Nanobody mutants against a putative Se/S carrier protein

The target was a putative Se/S carrier protein-like domain-containing protein from Bacillota.

Target sequence: MEQEYILSFSSFYKAAYAEDMLEESGIRSTMKKLPPELIRSCGTGLYLRSSDIEEVLRVLDNKQIVPLGVFRIKREGKNRKSYIRVR

Starting nanobody, numbered sequentially along the chain: EVQLLESGGGEVQPGGSLRLSCAASGFTVSSYIMSWYRQAPGKQREWVSVIEPSGTINYAESVKGRFTISRDNAKNTLYLQMSSLRAEDTAVYYCARFVELPNNEFKKSWGQGTLVTVKP

Co-folded model of the target and the binder:
Amino acid sequence: MEQEYILSFSSFYKAAYAEDMLEESGIRSTMKKLPPELIRSCGTGLYLRSSDIEEVLRVLDNKQIVPLGVFRIKREGKNRKSYIRVR
Amino acid sequence: EVQLLESGGGEVQPGGSLRLSCAASGFTVSSYIMSWYRQAPGKQREWVSVIEPSGTINYAESVKGRFTISRDNAKNTLYLQMSSLRAEDTAVYYCARFVELPNNEFKKSWGQGTLVTVKP
């Protein structure tokens, strides 16, 4: 079952590099501003759907890319989201 | 209409220099995250450099110290000054604009590319 995740990065260029490496491995992601709930300042995230987040993280680790955080998006009722840090 | 038009590519010897230009129309270069990408034959397109509206600049490790990104607001043009060129820099170079959409996603817009060939 696919889940929705956010990988957080401290800068735009780190997120852009990670996106490129994921694409190289056939993993689609979307670069987007982090939700305010996850940082006190602007930051950039990669949003993706995966049934195997550990494989996504292995791909990035093989390229020596470590996100600041990994969050699962939990949808709670209508128009309500929460974020569960899983790394 | 938004357009990005790269130029300045060509053939150069190892150790040589080139300056690439990206003439932009339909938007103001200094208001957007602007970037250079490149695609070598048989490889995926890879990020090279970025300049943010704030003036913050970053480079891929493989080009750091050799390439310089800049912009000229009067000419609405993005530049990539390349020096100490190596054979592995041979690629089609693309100018890119990142646009923040209302849902906070980033959309990339590409130019047509300009070919840089570093002959052995």

All structures and binding outcomes described here were computed, not measured.

Mutant 1. Isoleucine in place of Phe98, in the binder's CDR3, lowered predicted affinity. In the parent, the best design so far, the phenylalanine ring lay against the target's Phe12 and Met31. The mutant could not be placed reliably on the target, so lost packing was only a plausible explanation.

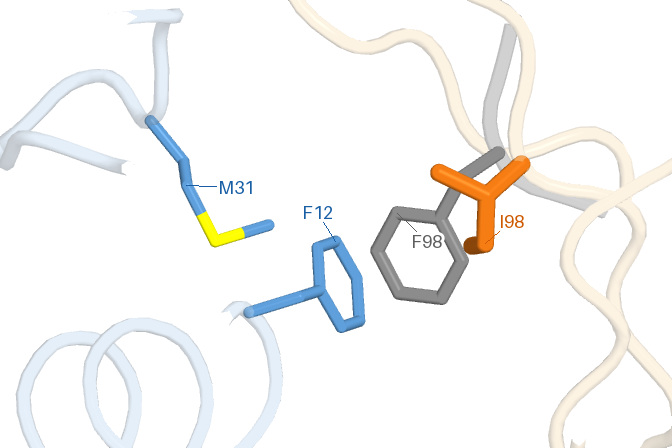
Isoleucine in place of Phe98 beside target Phe12 and Met31, with the old side chain gray, the new one orange and target residues blue. Throughout, dashed lines are the polar contacts of just the one model drawn; the text counts only contacts that most of the models share.

Mutant 2. Tyrosines in place of Phe98 and Asn104, with isoleucine in place of Phe106, rendered the binder neither more nor less potent in predicted binding. Within CDR3, Tyr98 kept target Phe12 and traded Met31 for Ala16, while Ile106 kept target Phe12 and Met31 but lost Lys32 and Lys33. The loop's backbone hydrogen bonds survived, and the parent was retained.

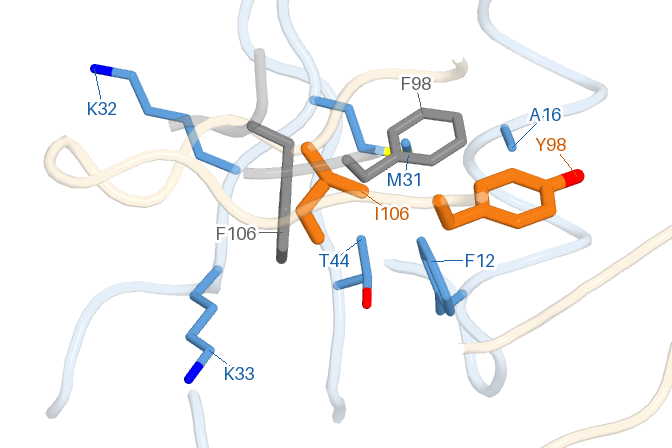
Isoleucine in place of Phe106 and tyrosine in place of Phe98, near target Phe12, Ala16 and Met31.

Mutant 3. Isoleucine in place of Phe98, tryptophan in place of Phe106 and arginine in place of Lys108 gave a predicted affinity loss. No dependable model showed what became of the parent's packing on target Phe12 and Met31 or its salt bridges to Glu19 and Asp20. Ile98 had already fared poorly alone, making it a suspect.

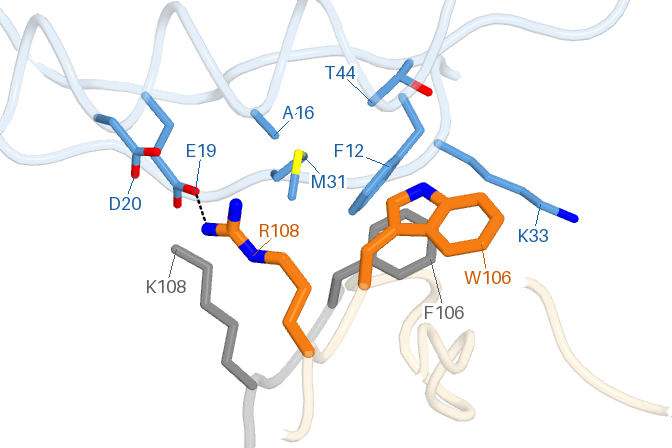
Tryptophan in place of Phe106 and arginine in place of Lys108, near target Phe12, Glu19, Asp20 and Met31.

Mutant 4. With alanine present in place of Asn58, in CDR2, the binder's predicted hold stayed about the same. The asparagine had rested against target Tyr13. That contact may have been dispensable, although the mutant's position on the target was uncertain. The parent stayed.

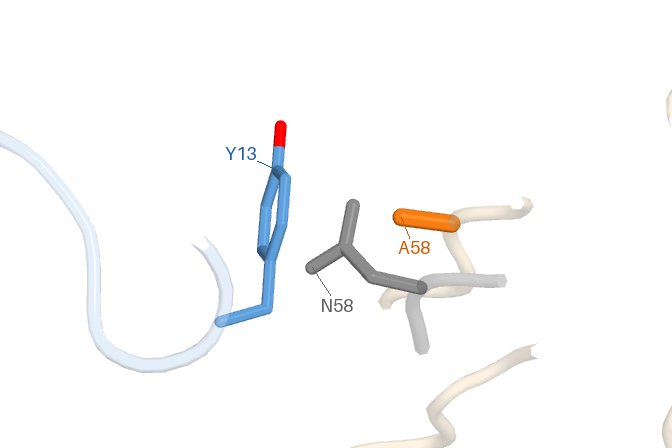
Alanine in place of Asn58, beside target Tyr13.

Mutant 5. With glycines in place of Asn103 and Asn104 and isoleucine in place of Phe106, the binder was predicted to bind more avidly. Ile106 kept the packing on target Phe12 and Met31 and the backbone hydrogen bond to Met31, exchanging Lys32 and Lys33 for Thr44. Position 103 still only grazed the target, position 104 lost its backbone bond to target Lys33, and binder Glu105 left target Lys32. Flexible glycines may have let the loop settle differently, but no replacement was tested alone. This mutant became the parent.

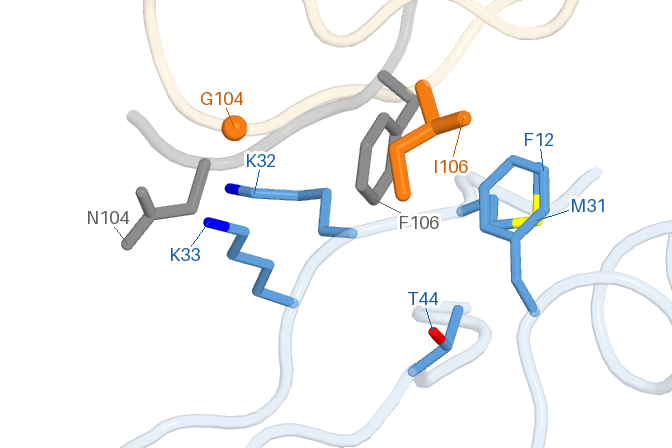
Isoleucine in place of Phe106 and glycine in place of Asn104, near target Phe12, Met31, Lys33 and Thr44.

Mutant 6. Histidine in place of Asn58 left predicted affinity flat. In this parent, the asparagine both touched target Tyr13 and hydrogen-bonded to it. Histidine kept only the packing, suggesting that the bond added little, and it was not carried forward.

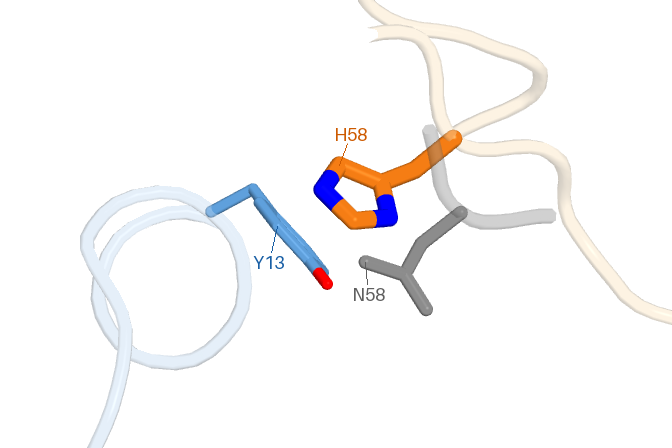
Histidine in place of Asn58, beside target Tyr13.

Mutant 7. Arginine in place of Lys108, in CDR3, rendered the binder more potent in predicted binding. Both residues formed salt bridges with Glu19 and Asp20 on the target's helix, but arginine also leaned on Ala16, and binder Ile106 gained contact with target Lys32. Arginine's longer reach and broad charged end may have helped in this setting. The mutant became the parent.

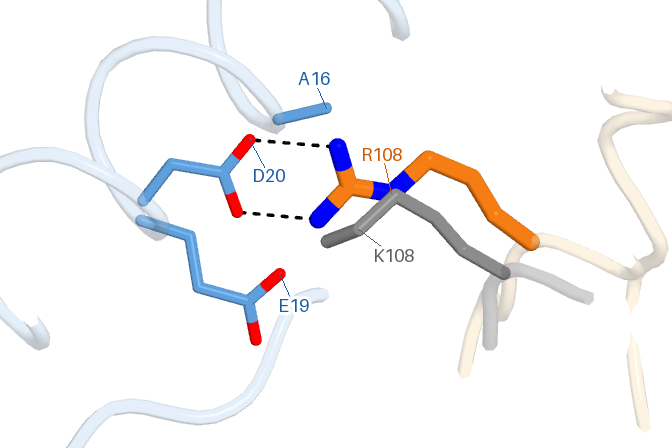
Arginine in place of Lys108, near target Ala16, Glu19 and Asp20.

Mutant 8. Leucine in place of Glu52, arginine in place of Asn58 and tyrosine in place of Phe98 brought a loss of predicted affinity. In CDR2, Leu52 gave up a glancing contact with target Tyr13, while Arg58 preserved the packing and hydrogen bond there. Tyr98 kept target Phe12 and Met31 but lost Tyr13 and Ala16, so reduced coverage of the helix may have contributed.

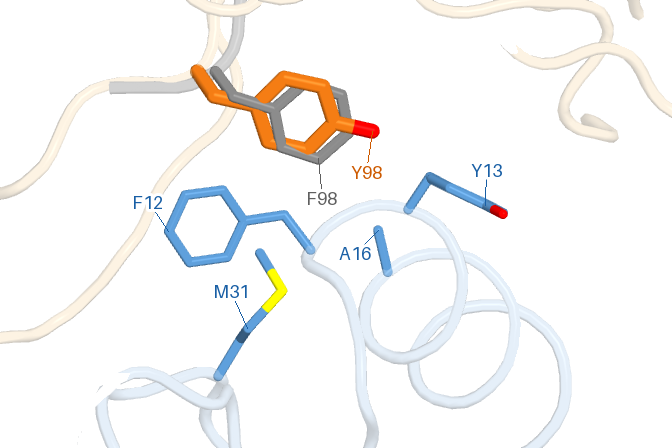
Tyrosine in place of Phe98, near target Phe12, Tyr13, Ala16 and Met31.

Mutant 9. When threonine stood in place of Ile106, the predicted hold loosened sharply. Threonine kept the contact and backbone bond with target Met31 but lost Phe12 and Lys32. A backbone bond from binder Gly104 to target Lys33, present in this parent, also disappeared. A small polar side chain apparently could not cover this hydrophobic patch.

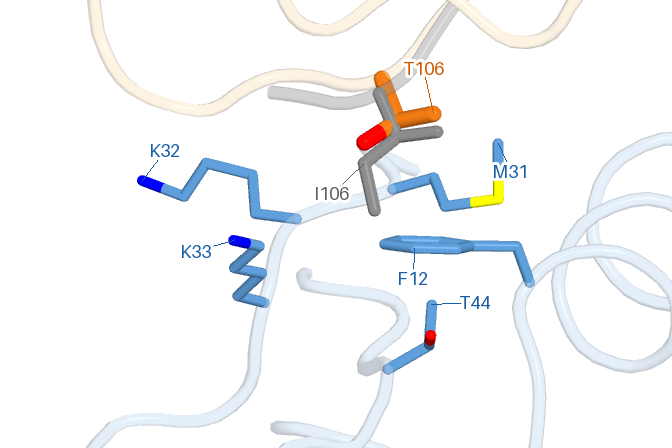
Threonine in place of Ile106, near target Phe12, Met31, Lys32 and Lys33.

Mutant 10. With aspartate in place of Glu52, methionine in place of Phe98 and alanine in place of Gly103, the binder was expected to bind far less avidly. Phe98 had spanned target Phe12, Tyr13, Ala16 and Met31, whereas methionine reached only Phe12. The other replaced residues had scarcely met the target, which pointed to the missing ring as the likeliest cause. A new contact between binder Arg108 and target Phe12 did not compensate.

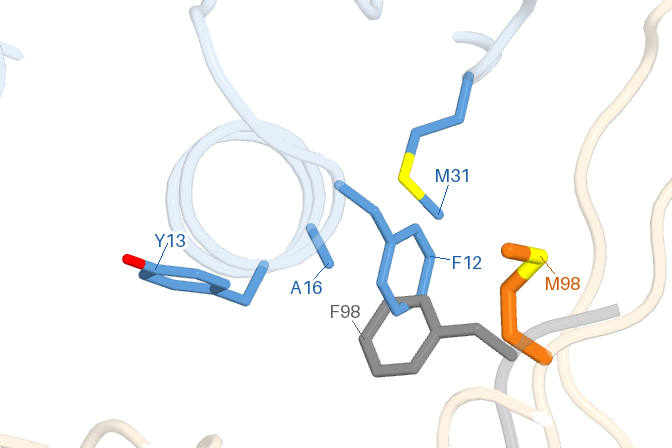
Methionine in place of Phe98, near target Phe12, Tyr13, Ala16 and Met31.

Mutant 11. Histidine in place of Phe98 sent predicted affinity steeply down. Histidine merely brushed target Phe12 and lost Tyr13, Ala16 and Met31. Its ring is smaller and more polar, so this single replacement suggested that being aromatic was not enough here.

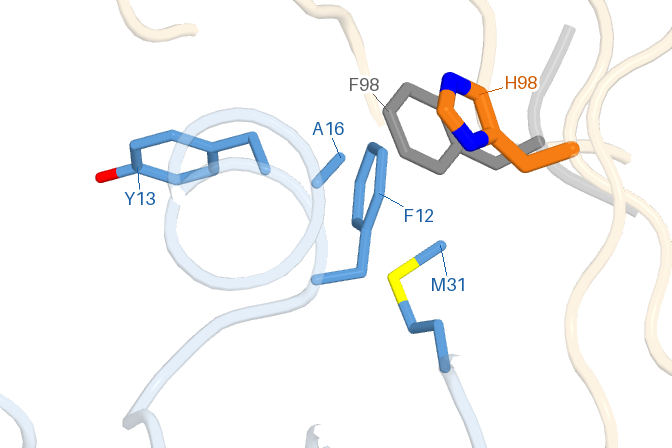
Histidine in place of Phe98, near target Phe12, Tyr13, Ala16 and Met31.

Mutant 12. Leucine in place of Ile33, aspartate in place of Gly104 and methionine in place of Ile106 rendered the binder far less potent in predicted binding. Leu33, in CDR1, still met target Phe12, and both CDR3 backbone bonds remained. Asp104 added packing on target Lys33, Met106 shifted from target Lys32 to Lys33, and binder Glu100 stopped packing there. These modest changes did not explain so large a drop.

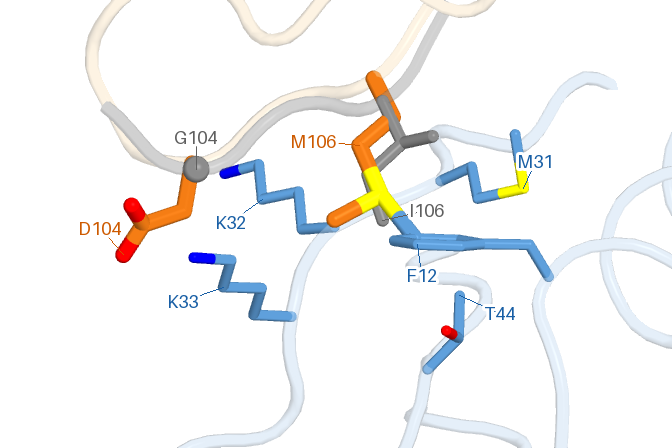
Methionine in place of Ile106 and aspartate in place of Gly104, near target Phe12, Met31, Lys32 and Lys33.

Mutant 13. Methionine in place of Val50, in CDR2, gave a large predicted affinity gain. In the parent, valine reached only target Tyr13, while methionine lay against both Phe12 and Tyr13. The longer, flexible hydrophobic chain probably fitted these rings better, outweighing a lost salt bridge between binder Glu100 and target Lys33. This mutant became the parent.

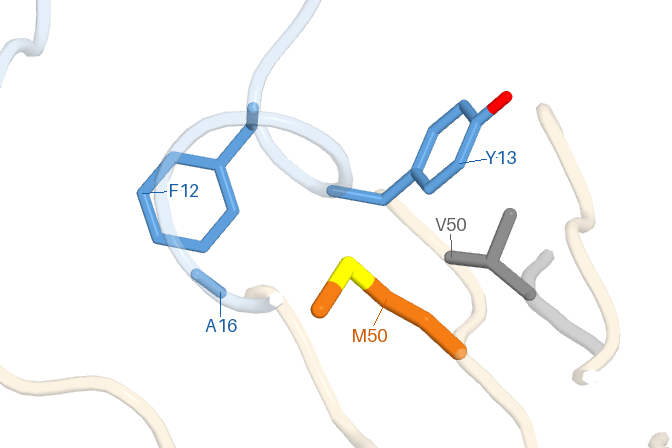
Methionine in place of Val50, near target Phe12, Tyr13 and Ala16.

Mutant 14. Once valine stood in place of Ile33, glutamine in place of Glu52 and methionine in place of Phe98, the predicted hold loosened greatly. The parent's Ile33 and Phe98 had both pressed on target Phe12, which Glu52 only skimmed. Thinner packing around that ring was a possible cause, but no trustworthy structure emerged to show it.

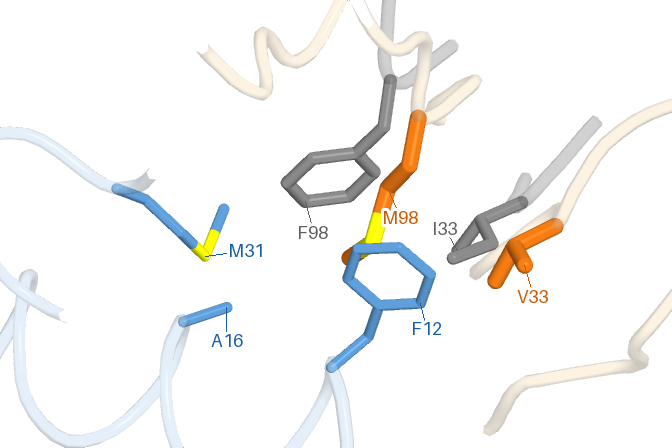
Methionine in place of Phe98 and valine in place of Ile33, near target Phe12, Ala16 and Met31.

Mutant 15. With histidine in place of Arg108, the binder was predicted to bind much less avidly. Shorter and mostly uncharged at neutral pH, histidine probably could not sustain arginine's salt bridges to target Glu19 and Asp20. The modelled complex was too uncertain to confirm this.

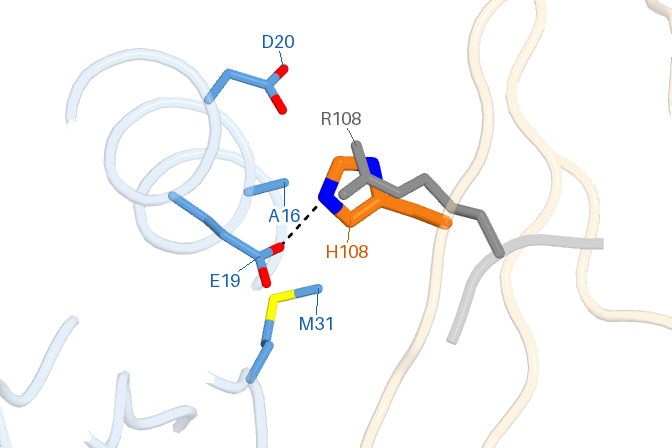
Histidine in place of Arg108, near target Ala16, Glu19 and Asp20.

Mutant 16. Aspartate in place of Asn58, glycine in place of Lys107 and lysine in place of Arg108 pushed predicted affinity far down. Lys108 bridged to target Glu19 but no longer to Asp20. Asp58 still touched target Tyr13, position 107 made no lasting contact before or after, and binder Glu100 regained its bridge to target Lys33. The lost bridge may have mattered, but the contacts did not single out a responsible replacement.

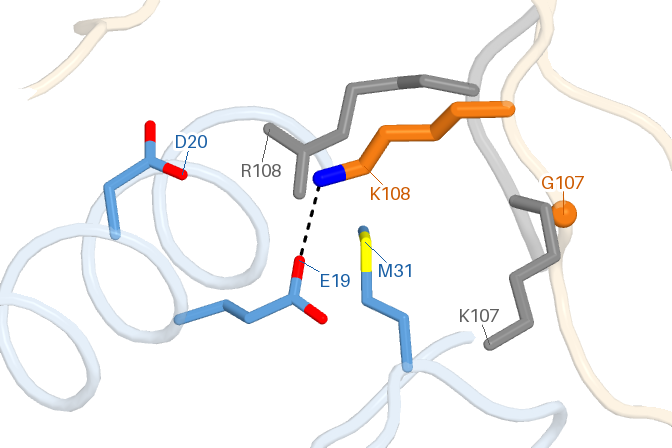
Lysine in place of Arg108 and glycine in place of Lys107, near target Glu19, Asp20 and Met31.

Mutant 17. Lysine in place of Asn58, with tyrosines in place of Glu100 and Ile106, rendered the binder much less potent in predicted binding. In the parent, Asn58 had met target Tyr13, Glu100 target Lys33, and Ile106 target Phe12, Met31 and Thr44. Tyr106's hydroxyl may have suited that last patch poorly, but without a reliable complex the cause stayed open.

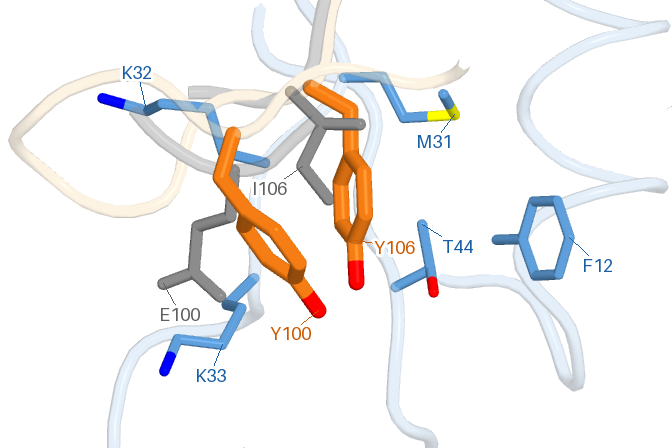
Tyrosines in place of Ile106 and Glu100, near target Phe12, Met31, Lys33 and Thr44.

Mutant 18. Valine in place of Phe98, methionine in place of Ile106 and tyrosine in place of Arg108 produced a large predicted affinity loss. Together they altered the packing residues around target Phe12 and removed the charge facing Glu19 and Asp20. Either effect could have hurt, and the new contacts could not be assigned with confidence.

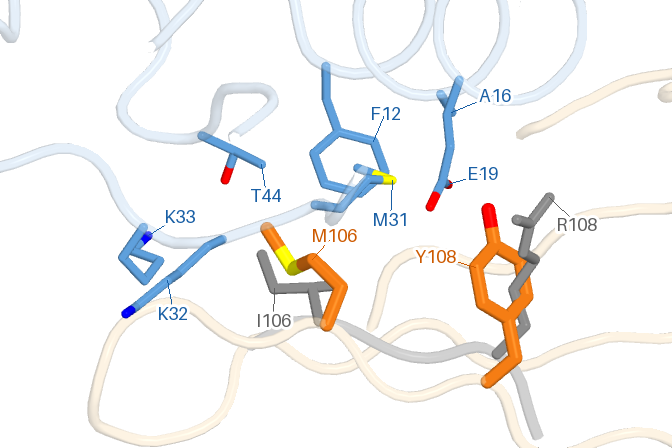
Methionine in place of Ile106 and tyrosine in place of Arg108, laid onto the parent's pose near target Phe12, Glu19 and Met31.

Mutant 19. With lysine present in place of Arg108, the predicted hold remained about the same. Lysine kept the salt bridges to target Glu19 and Asp20, and binder Tyr37 gained a hydrogen bond to Asp20. Arginine's earlier advantage thus seemed to depend on context, and lysine alone did not account for mutant 16. The parent was retained.

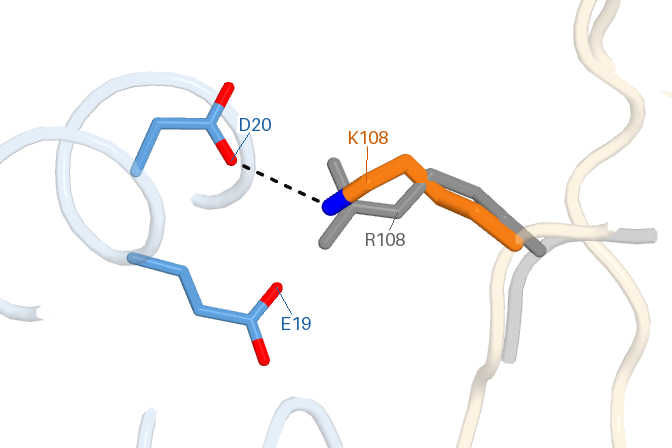
Lysine in place of Arg108, near target Glu19 and Asp20.

The best design overall was mutant 13, which carried Met50, Gly103, Gly104, Ile106 and Arg108. It was predicted to bind far better than the start, and its interface was modelled with confidence.

Final sequence: EVQLLESGGGEVQPGGSLRLSCAASGFTVSSYIMSWYRQAPGKQREWVSMIEPSGTINYAESVKGRFTISRDNAKNTLYLQMSSLRAEDTAVYYCARFVELPGGEIKRSWGQGTLVTVKP

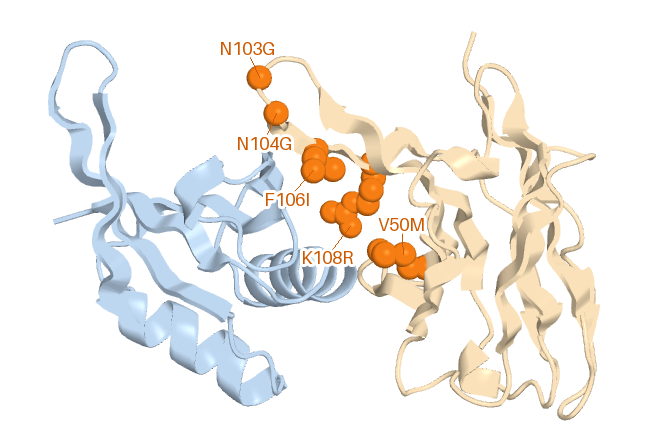
The final complex, with the target pale blue, the binder pale orange and side chains that differ from the start shown as orange spheres.

The predictions favored a binder that surrounded the target's Phe12 with hydrophobic side chains: Ile33, Met50, Phe98 and Ile106. Single replacements supported methionine over valine at 50, phenylalanine over isoleucine or histidine at 98, and isoleucine over threonine at 106. The neighboring target Tyr13 was covered by the binder's Met50, Asn58 and framework Trp47, with position 58 tolerating alanine or histidine.

Along the target's strand, the favored design made backbone hydrogen bonds from Gly104 to target Lys33 and from Ile106 to target Met31, while its Glu100 and Glu105 rested on target Lys33 and Thr30. The glycines at 103 and 104 were supported only as a set with Ile106. Opposite target Glu19 and Asp20, the predictions called for a positive charge at 108, where arginine matched or bettered lysine. They argued against a smaller side chain at 98, a small polar one at 106 and loss of the charge at 108.